The target is DNA primase from Roseobacteraceae.

Target sequence: MRYLIVTCLALLPGATLAANPDCEVMGGIVDKIVAERVEGTEMMAAMETVAADYTGDQERFVGTIPHLTDWVYNGLPEEHLTAEAGQAFATQCAAQ

Starting antibody Fv (chains numbered sequentially, with H: for heavy, L: for light and no prefix for the target): VH: QVQLQQSGPRLVRPSQTLSLTCAISGDASITDKAAWSWIRQSPSRGLEWLGRTYYFGRWVNEYAVSVKSRITVNPDTSRNQFTLQLNSVTPEDTALYYCARVPDYYTEKDKYYWGQGTLVTVSS VL: QSALTQPASVSGSPGQSITISCTGTSSDIEGFGGVTWYQQHPDKAPKVLLYYNNKRHSGVSSRFSGSKSGNTASLTISGLQAEDQADYHCSSSRFFTGVVFGGGTKLTVL

This is the structural model for those sequences.
Amino acid sequence: MRYLIVTCLALLPGATLAANPDCEVMGGIVDKIVAERVEGTEMMAAMETVAADYTGDQERFVGTIPHLTDWVYNGLPEEHLTAEAGQAFATQCAAQ
Amino acid sequence: QVQLQQSGPRLVRPSQTLSLTCAISGDASITDKAAWSWIRQSPSRGLEWLGRTYYFGRWVNEYAVSVKSRITVNPDTSRNQFTLQLNSVTPEDTALYYCARVPDYYTEKDKYYWGQGTLVTVSS
Amino acid sequence: QSALTQPASVSGSPGQSITISCTGTSSDIEGFGGVTWYQQHPDKAPKVLLYYNNKRHSGVSSRFSGSKSGNTASLTISGLQAEDQADYHCSSSRFFTGVVFGGGTKLTVL
């Protein structure tokens, strides 16, 4: 079974594969957008507000913000608008 | 109404560069909140997304892995158009090429527009 | 290539319901952007029917609906009509690899 093989590769207690740093940053972006959507912020305004935090060395992530905002506002079911959304994203992102 | 009018050669020799232009007219500007995309269609491969460009603080480009080394999509704000360049073409690049306006932010969800299509043949 | 898998053809009679499947990996179907469905009549560009699995594009009839189960998304057309005869495509957005399409399904209305 493929998932049994993956489980065996994680045999060490408490050991996990290293997180993908870019995926962790984008998970943080998702969390910010979720907070905006929960607050009732209009999608365009949320997008601009979140983008303001990504300057200097982080500016390379600005291009991801329209995609992530659209997904949070139009793709995520309401039951998934939780504080865990960004970590769920980062985990799926890192598995690619 | 928005119209996407395509232009460019219909026959290209192998190893040359395929260049297509998509002109935007009507109530639209290339700086609108939308992705300006190229898609192609062939009997053997079906629909194939090639790439897009859009403006968010700066121009952002995204390309399909299969063509990433050969493709460039360029906006031209002064002419309200965008272009496709595909280098080093082979007969496998023979396809019907479409440009498209795809709303990025879904605030204008009924604003999907496609060009008329350009059949490009790559042959000696 | 790891394209989405669709049946090559389906058929139905006027008034019936038909379902077109779109099967991929969990990353394709449960991933970001969801599944988009398109209708394409001969010699025409594709037209978006549904996005994010089950949201209807503006002006699309409620006869078109979408669902997913496991690694399969489905387009259902109820009350089949002659003008529904067309090619149908699915796509998914993969965050790092862009957009991938299914092979297309030819719907014949008998």

All structures and binding effects described here are computed predictions, not measurements.

The first step, H:G57R, gives a variant predicted to bind more tightly than the starting design. Glycine at this CDR-H2 position has no lasting contact, whereas arginine forms a salt bridge with E48, hydrogen-bonds to its backbone and rests against A51. The binder also shifts, and H:R58 pairs with E59, so the gain may reach beyond the new side chain. This variant becomes the running best.

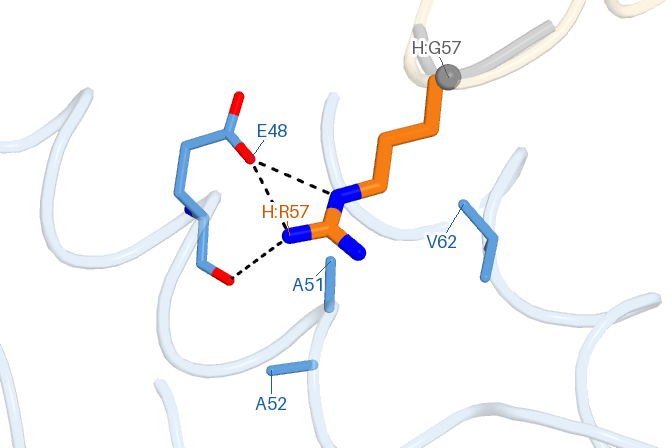
H:G57R is shown with the old residue in gray, the new one in orange, and target residues E48, A51, A52 and V62 in blue. These views use one predicted model apiece and draw its polar contacts as dashes; the text counts only contacts that most of the models share.

L:G31F, in CDR-L1, strengthens predicted binding. Glycine only grazes W71 and Q92, while phenylalanine settles against W71, F89 and Q92, and its backbone hydrogen-bonds to W71. The ring probably covers an aromatic patch that glycine leaves exposed. The swap is kept.

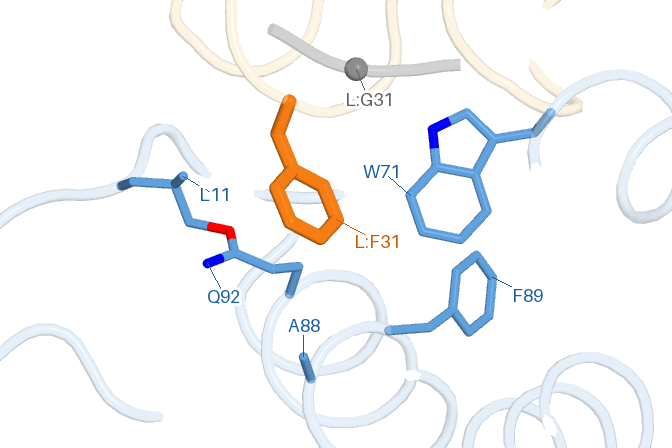
L:G31F is shown near W71, A88, F89 and Q92.

With L:F95V, the binder should bind about as avidly as the running best. This CDR-L3 phenylalanine touches L68, W71 and F89, and valine reaches only F89. The neighboring L:F96 trades T64 and H67 for C93, suggesting that the loop adjusts to the smaller residue. L:F95 stays.

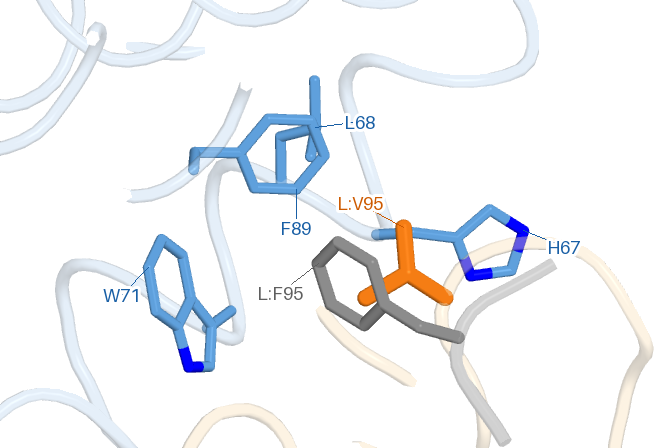
L:F95V is shown beside H67, L68, W71 and F89.

The H:F56V variant loses predicted affinity. In CDR-H2, phenylalanine lies among M47, A51, V62, I65 and P66, and valine retains only P66. Next door, H:R57 loses its salt bridge with E48. Valine is hydrophobic too, but is probably too short to span this broad nonpolar surface, and the swap is dropped.

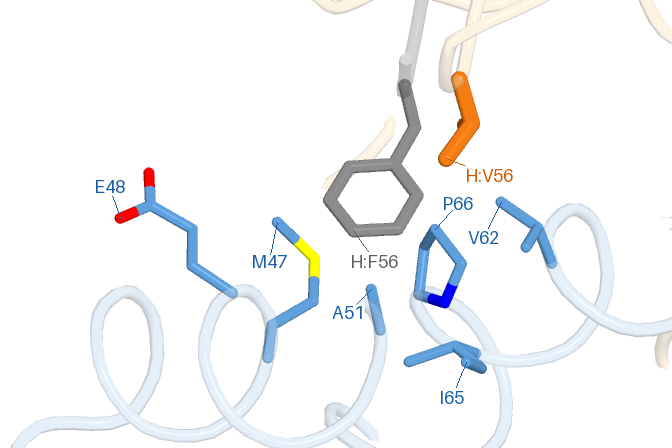
H:F56V is shown among M47, E48, A51, V62, I65 and P66.

H:R57I seems binding-neutral in the model. Arginine's salt bridge with E48 and its packing against A51 give way to light contact with A51 and V62. The salt bridge therefore appears dispensable, and the earlier gain here may owe more to replacing a flexible glycine than to adding charge. The running best retains H:R57.

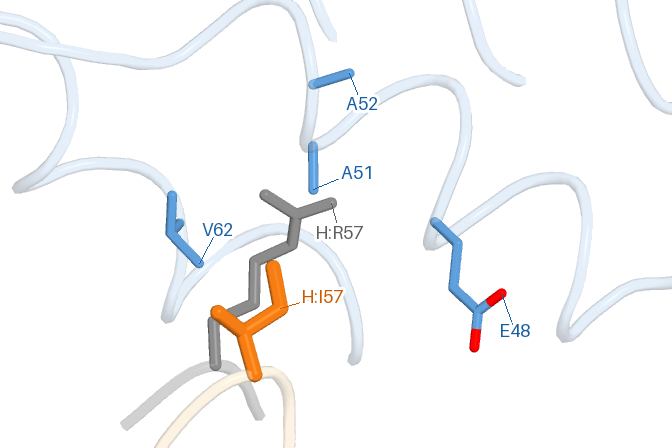
H:R57I is shown near E48, A51, A52 and V62.

The L:F96T variant is predicted to bind more tightly than the running best. Phenylalanine in CDR-L3 lies against M26, T64, H67 and L68, while threonine merely brushes C23, M26, C93 and Q96. Elsewhere, hydrogen bonds appear from H:R52 to H67 and from L:S27 to the Q92 backbone, although the L:F31 backbone loses its bond to W71. Removing bulk may let the rest of the interface seat better. The swap is carried forward.

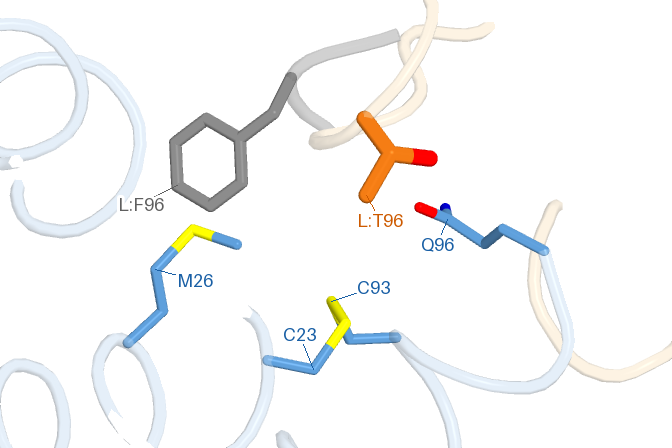
L:F96T is shown near C23, M26, C93 and Q96, with the old binder laid onto the new pose.

L:I29G weakens modelled binding. Neither residue makes a persistent contact with the target, yet nearby L:S27 loses its hydrogen bonds to Q92, and L:F32 stops packing against W71. Isoleucine likely supports the shape of CDR-L1 in a way that glycine cannot. L:I29 is retained.

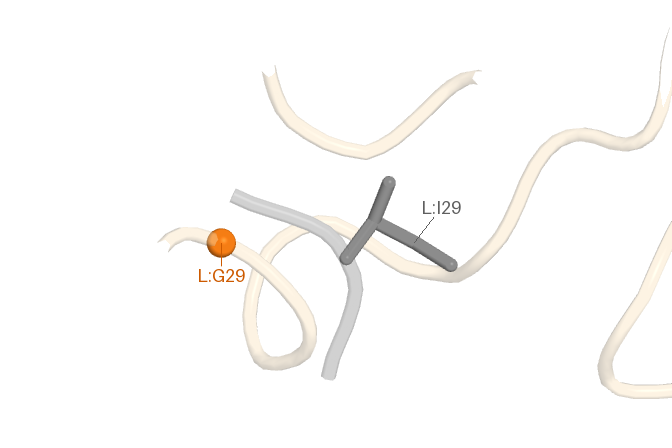
L:I29G is shown with no target residue close enough to draw.

The binder with H:R58Y is expected to hold the target about as avidly as the running best. This CDR-H2 arginine leans on E59 and forms a salt bridge with it. Tyrosine instead hydrogen-bonds to the E59 backbone and touches V62, apparently an even trade. The swap is not adopted.

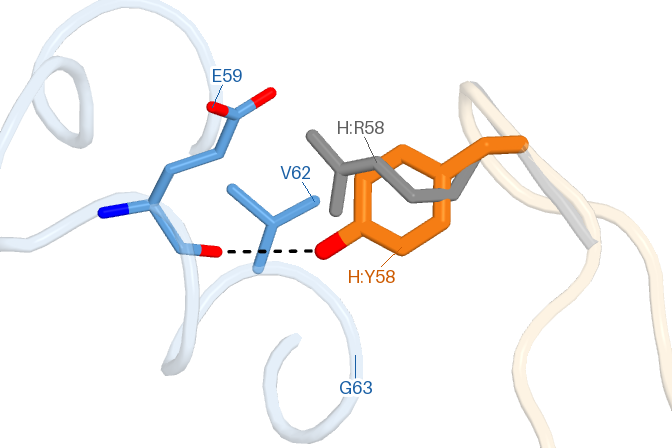
H:R58Y is shown beside E59, V62 and G63.

In the next step, the L:R94K variant loses computed affinity. Arginine in CDR-L3 rests against Q96, which lysine hardly reaches. L:F32 also loses Q96, and the hydrogen bonds from L:S27 to Q92 disappear. Since both side chains are positive, arginine's length or flat guanidinium group probably makes the difference. L:R94 stays.

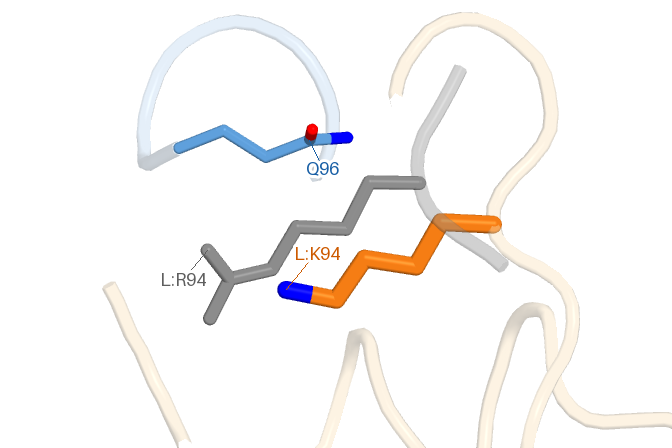
L:R94K is shown next to Q96.

H:R52K, in CDR-H2, looks neutral for predicted binding. Arginine hydrogen-bonds to H67, while lysine finds no stable partner, and H:Y54 lets go of H67 as well. The contacts do not explain why these losses cost so little. The running best is unchanged.

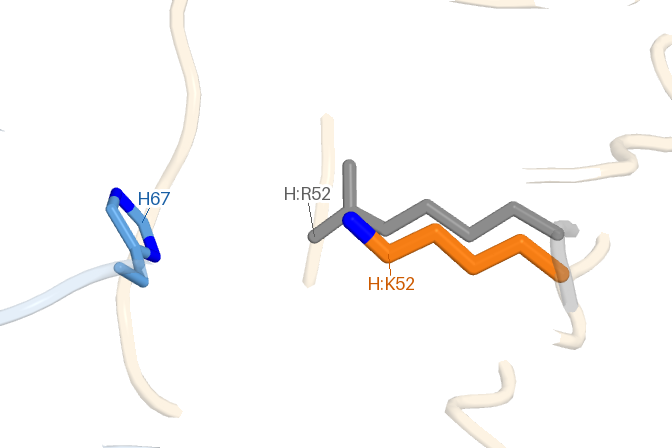
H:R52K is shown next to H67.

The L:F31Y variant is modelled as binding about as tightly as the running best. Tyrosine keeps phenylalanine's contacts with W71, A88, F89 and Q92 and adds a hydrogen bond to the F89 backbone. The shared ring probably does the work, and the new bond may only repay the cost of taking a hydroxyl out of water. L:F31 remains.

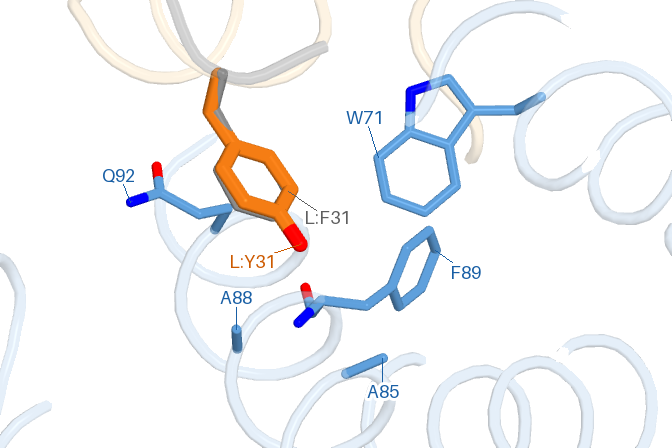
L:F31Y is shown among W71, A85, A88, F89 and Q92.

H:F56Y leaves predicted binding essentially unchanged. Tyrosine still covers M47, A51, V62 and P66, loses I65 and now hydrogen-bonds to E48, while H:R52 and H:Y54 lose their hydrogen bonds to H67. Set beside the valine result, this suggests that the site needs a large ring and tolerates a hydroxyl. H:F56 stays.

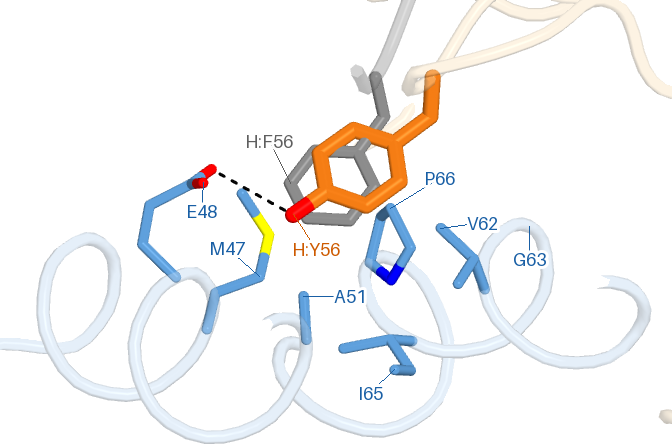
H:F56Y is shown among M47, E48, A51, V62, I65 and P66.

With H:Y106W, in CDR-H3, the binder is expected to bind about as avidly as the running best. Tyrosine skims M44, and the larger tryptophan packs against it. L:K55 gains a hydrogen bond to the N74 backbone as L:S27 loses its bond to the Q92 backbone, so the changes may roughly cancel. The swap is set aside.

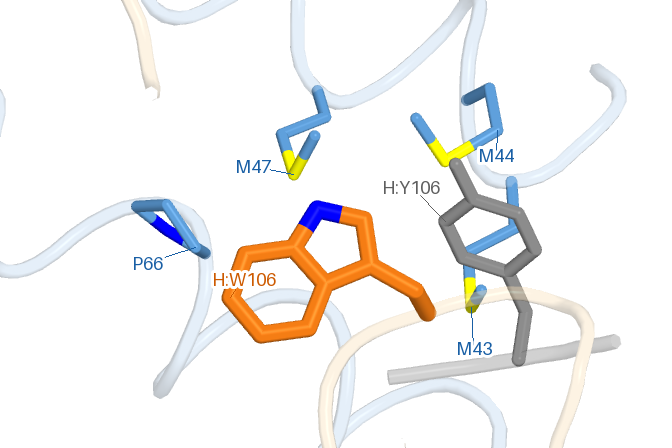
H:Y106W is shown near M43, M44, M47 and P66.

The L:F31T variant loses a great deal of predicted affinity. Threonine keeps none of the ring's contacts with W71, A88, F89 and Q92, and the hydrogen bonds from L:S27 to Q92 and from H:R52 to H67 also vanish. Like glycine, it seems too small for a patch that phenylalanine and tyrosine both cover. The swap is rejected.

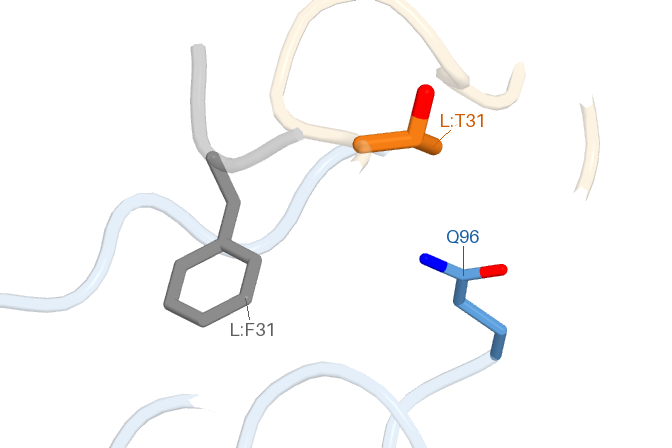
L:F31T is shown with Q96, with the old binder laid onto the new pose.

L:Y52F, in CDR-L2, seems to hurt binding in the model. Both rings lie against N74 and G75, but phenylalanine lacks the hydroxyl that hydrogen-bonds to D70. That bond is the likeliest cause, although L:S27 and L:F32 also lose contacts near the target's C-terminus. L:Y52 is kept.

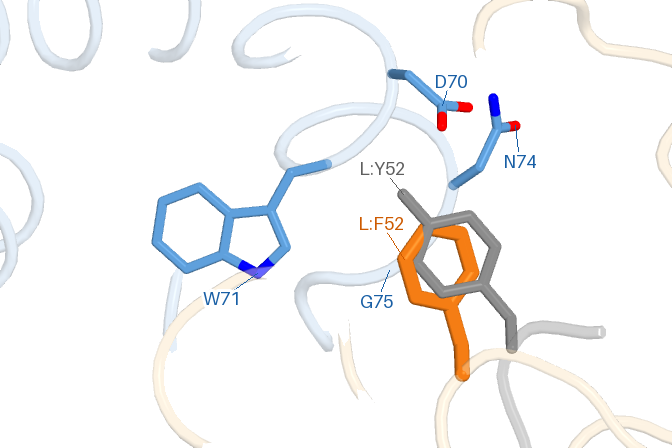
L:Y52F is shown beside D70, W71, N74 and G75.

The best design overall carries H:G57R/L:G31F/L:F96T. It is predicted to bind far better than the starting design, with moderate confidence in the modelled interface.

Final sequence: VH: QVQLQQSGPRLVRPSQTLSLTCAISGDASITDKAAWSWIRQSPSRGLEWLGRTYYFRRWVNEYAVSVKSRITVNPDTSRNQFTLQLNSVTPEDTALYYCARVPDYYTEKDKYYWGQGTLVTVSS VL: QSALTQPASVSGSPGQSITISCTGTSSDIEFFGGVTWYQQHPDKAPKVLLYYNNKRHSGVSSRFSGSKSGNTASLTISGLQAEDQADYHCSSSRFTTGVVFGGGTKLTVL

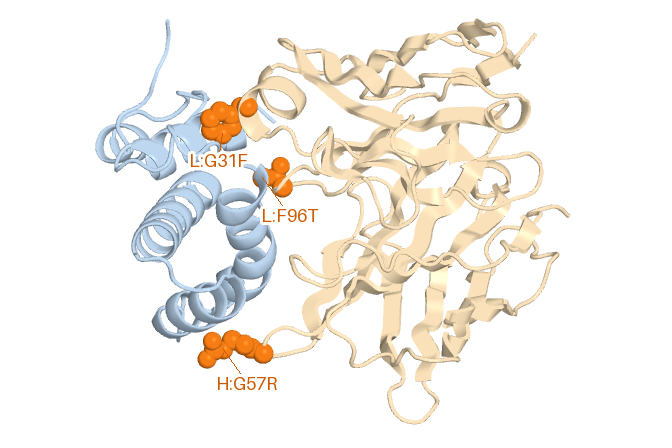
The final complex is shown with the target in pale blue, the binder in pale orange and the side chains of H:G57R/L:G31F/L:F96T as orange spheres.

For this target, the predictions favor an aromatic anchor on each chain: L:31 against W71, A88, F89 and Q92, and H:56 against the nonpolar surface around M47, A51, V62 and P66. Phenylalanine or tyrosine serves at either position. They also favor tyrosine at L:52 for its bond to D70, arginine at L:94 beside Q96, and isoleucine at L:29, probably as support for its loop. At H:57, arginine does better than glycine and isoleucine matches arginine, while at L:96 the small threonine is preferred to phenylalanine.

The swaps tried at H:52, H:58, H:106 and L:95 make little predicted difference, and the salt bridges to E48 and E59 appear replaceable. The predictions argue against shrinking either aromatic anchor, placing glycine at L:29, removing the L:52 hydroxyl, or treating lysine as equivalent to arginine at L:94.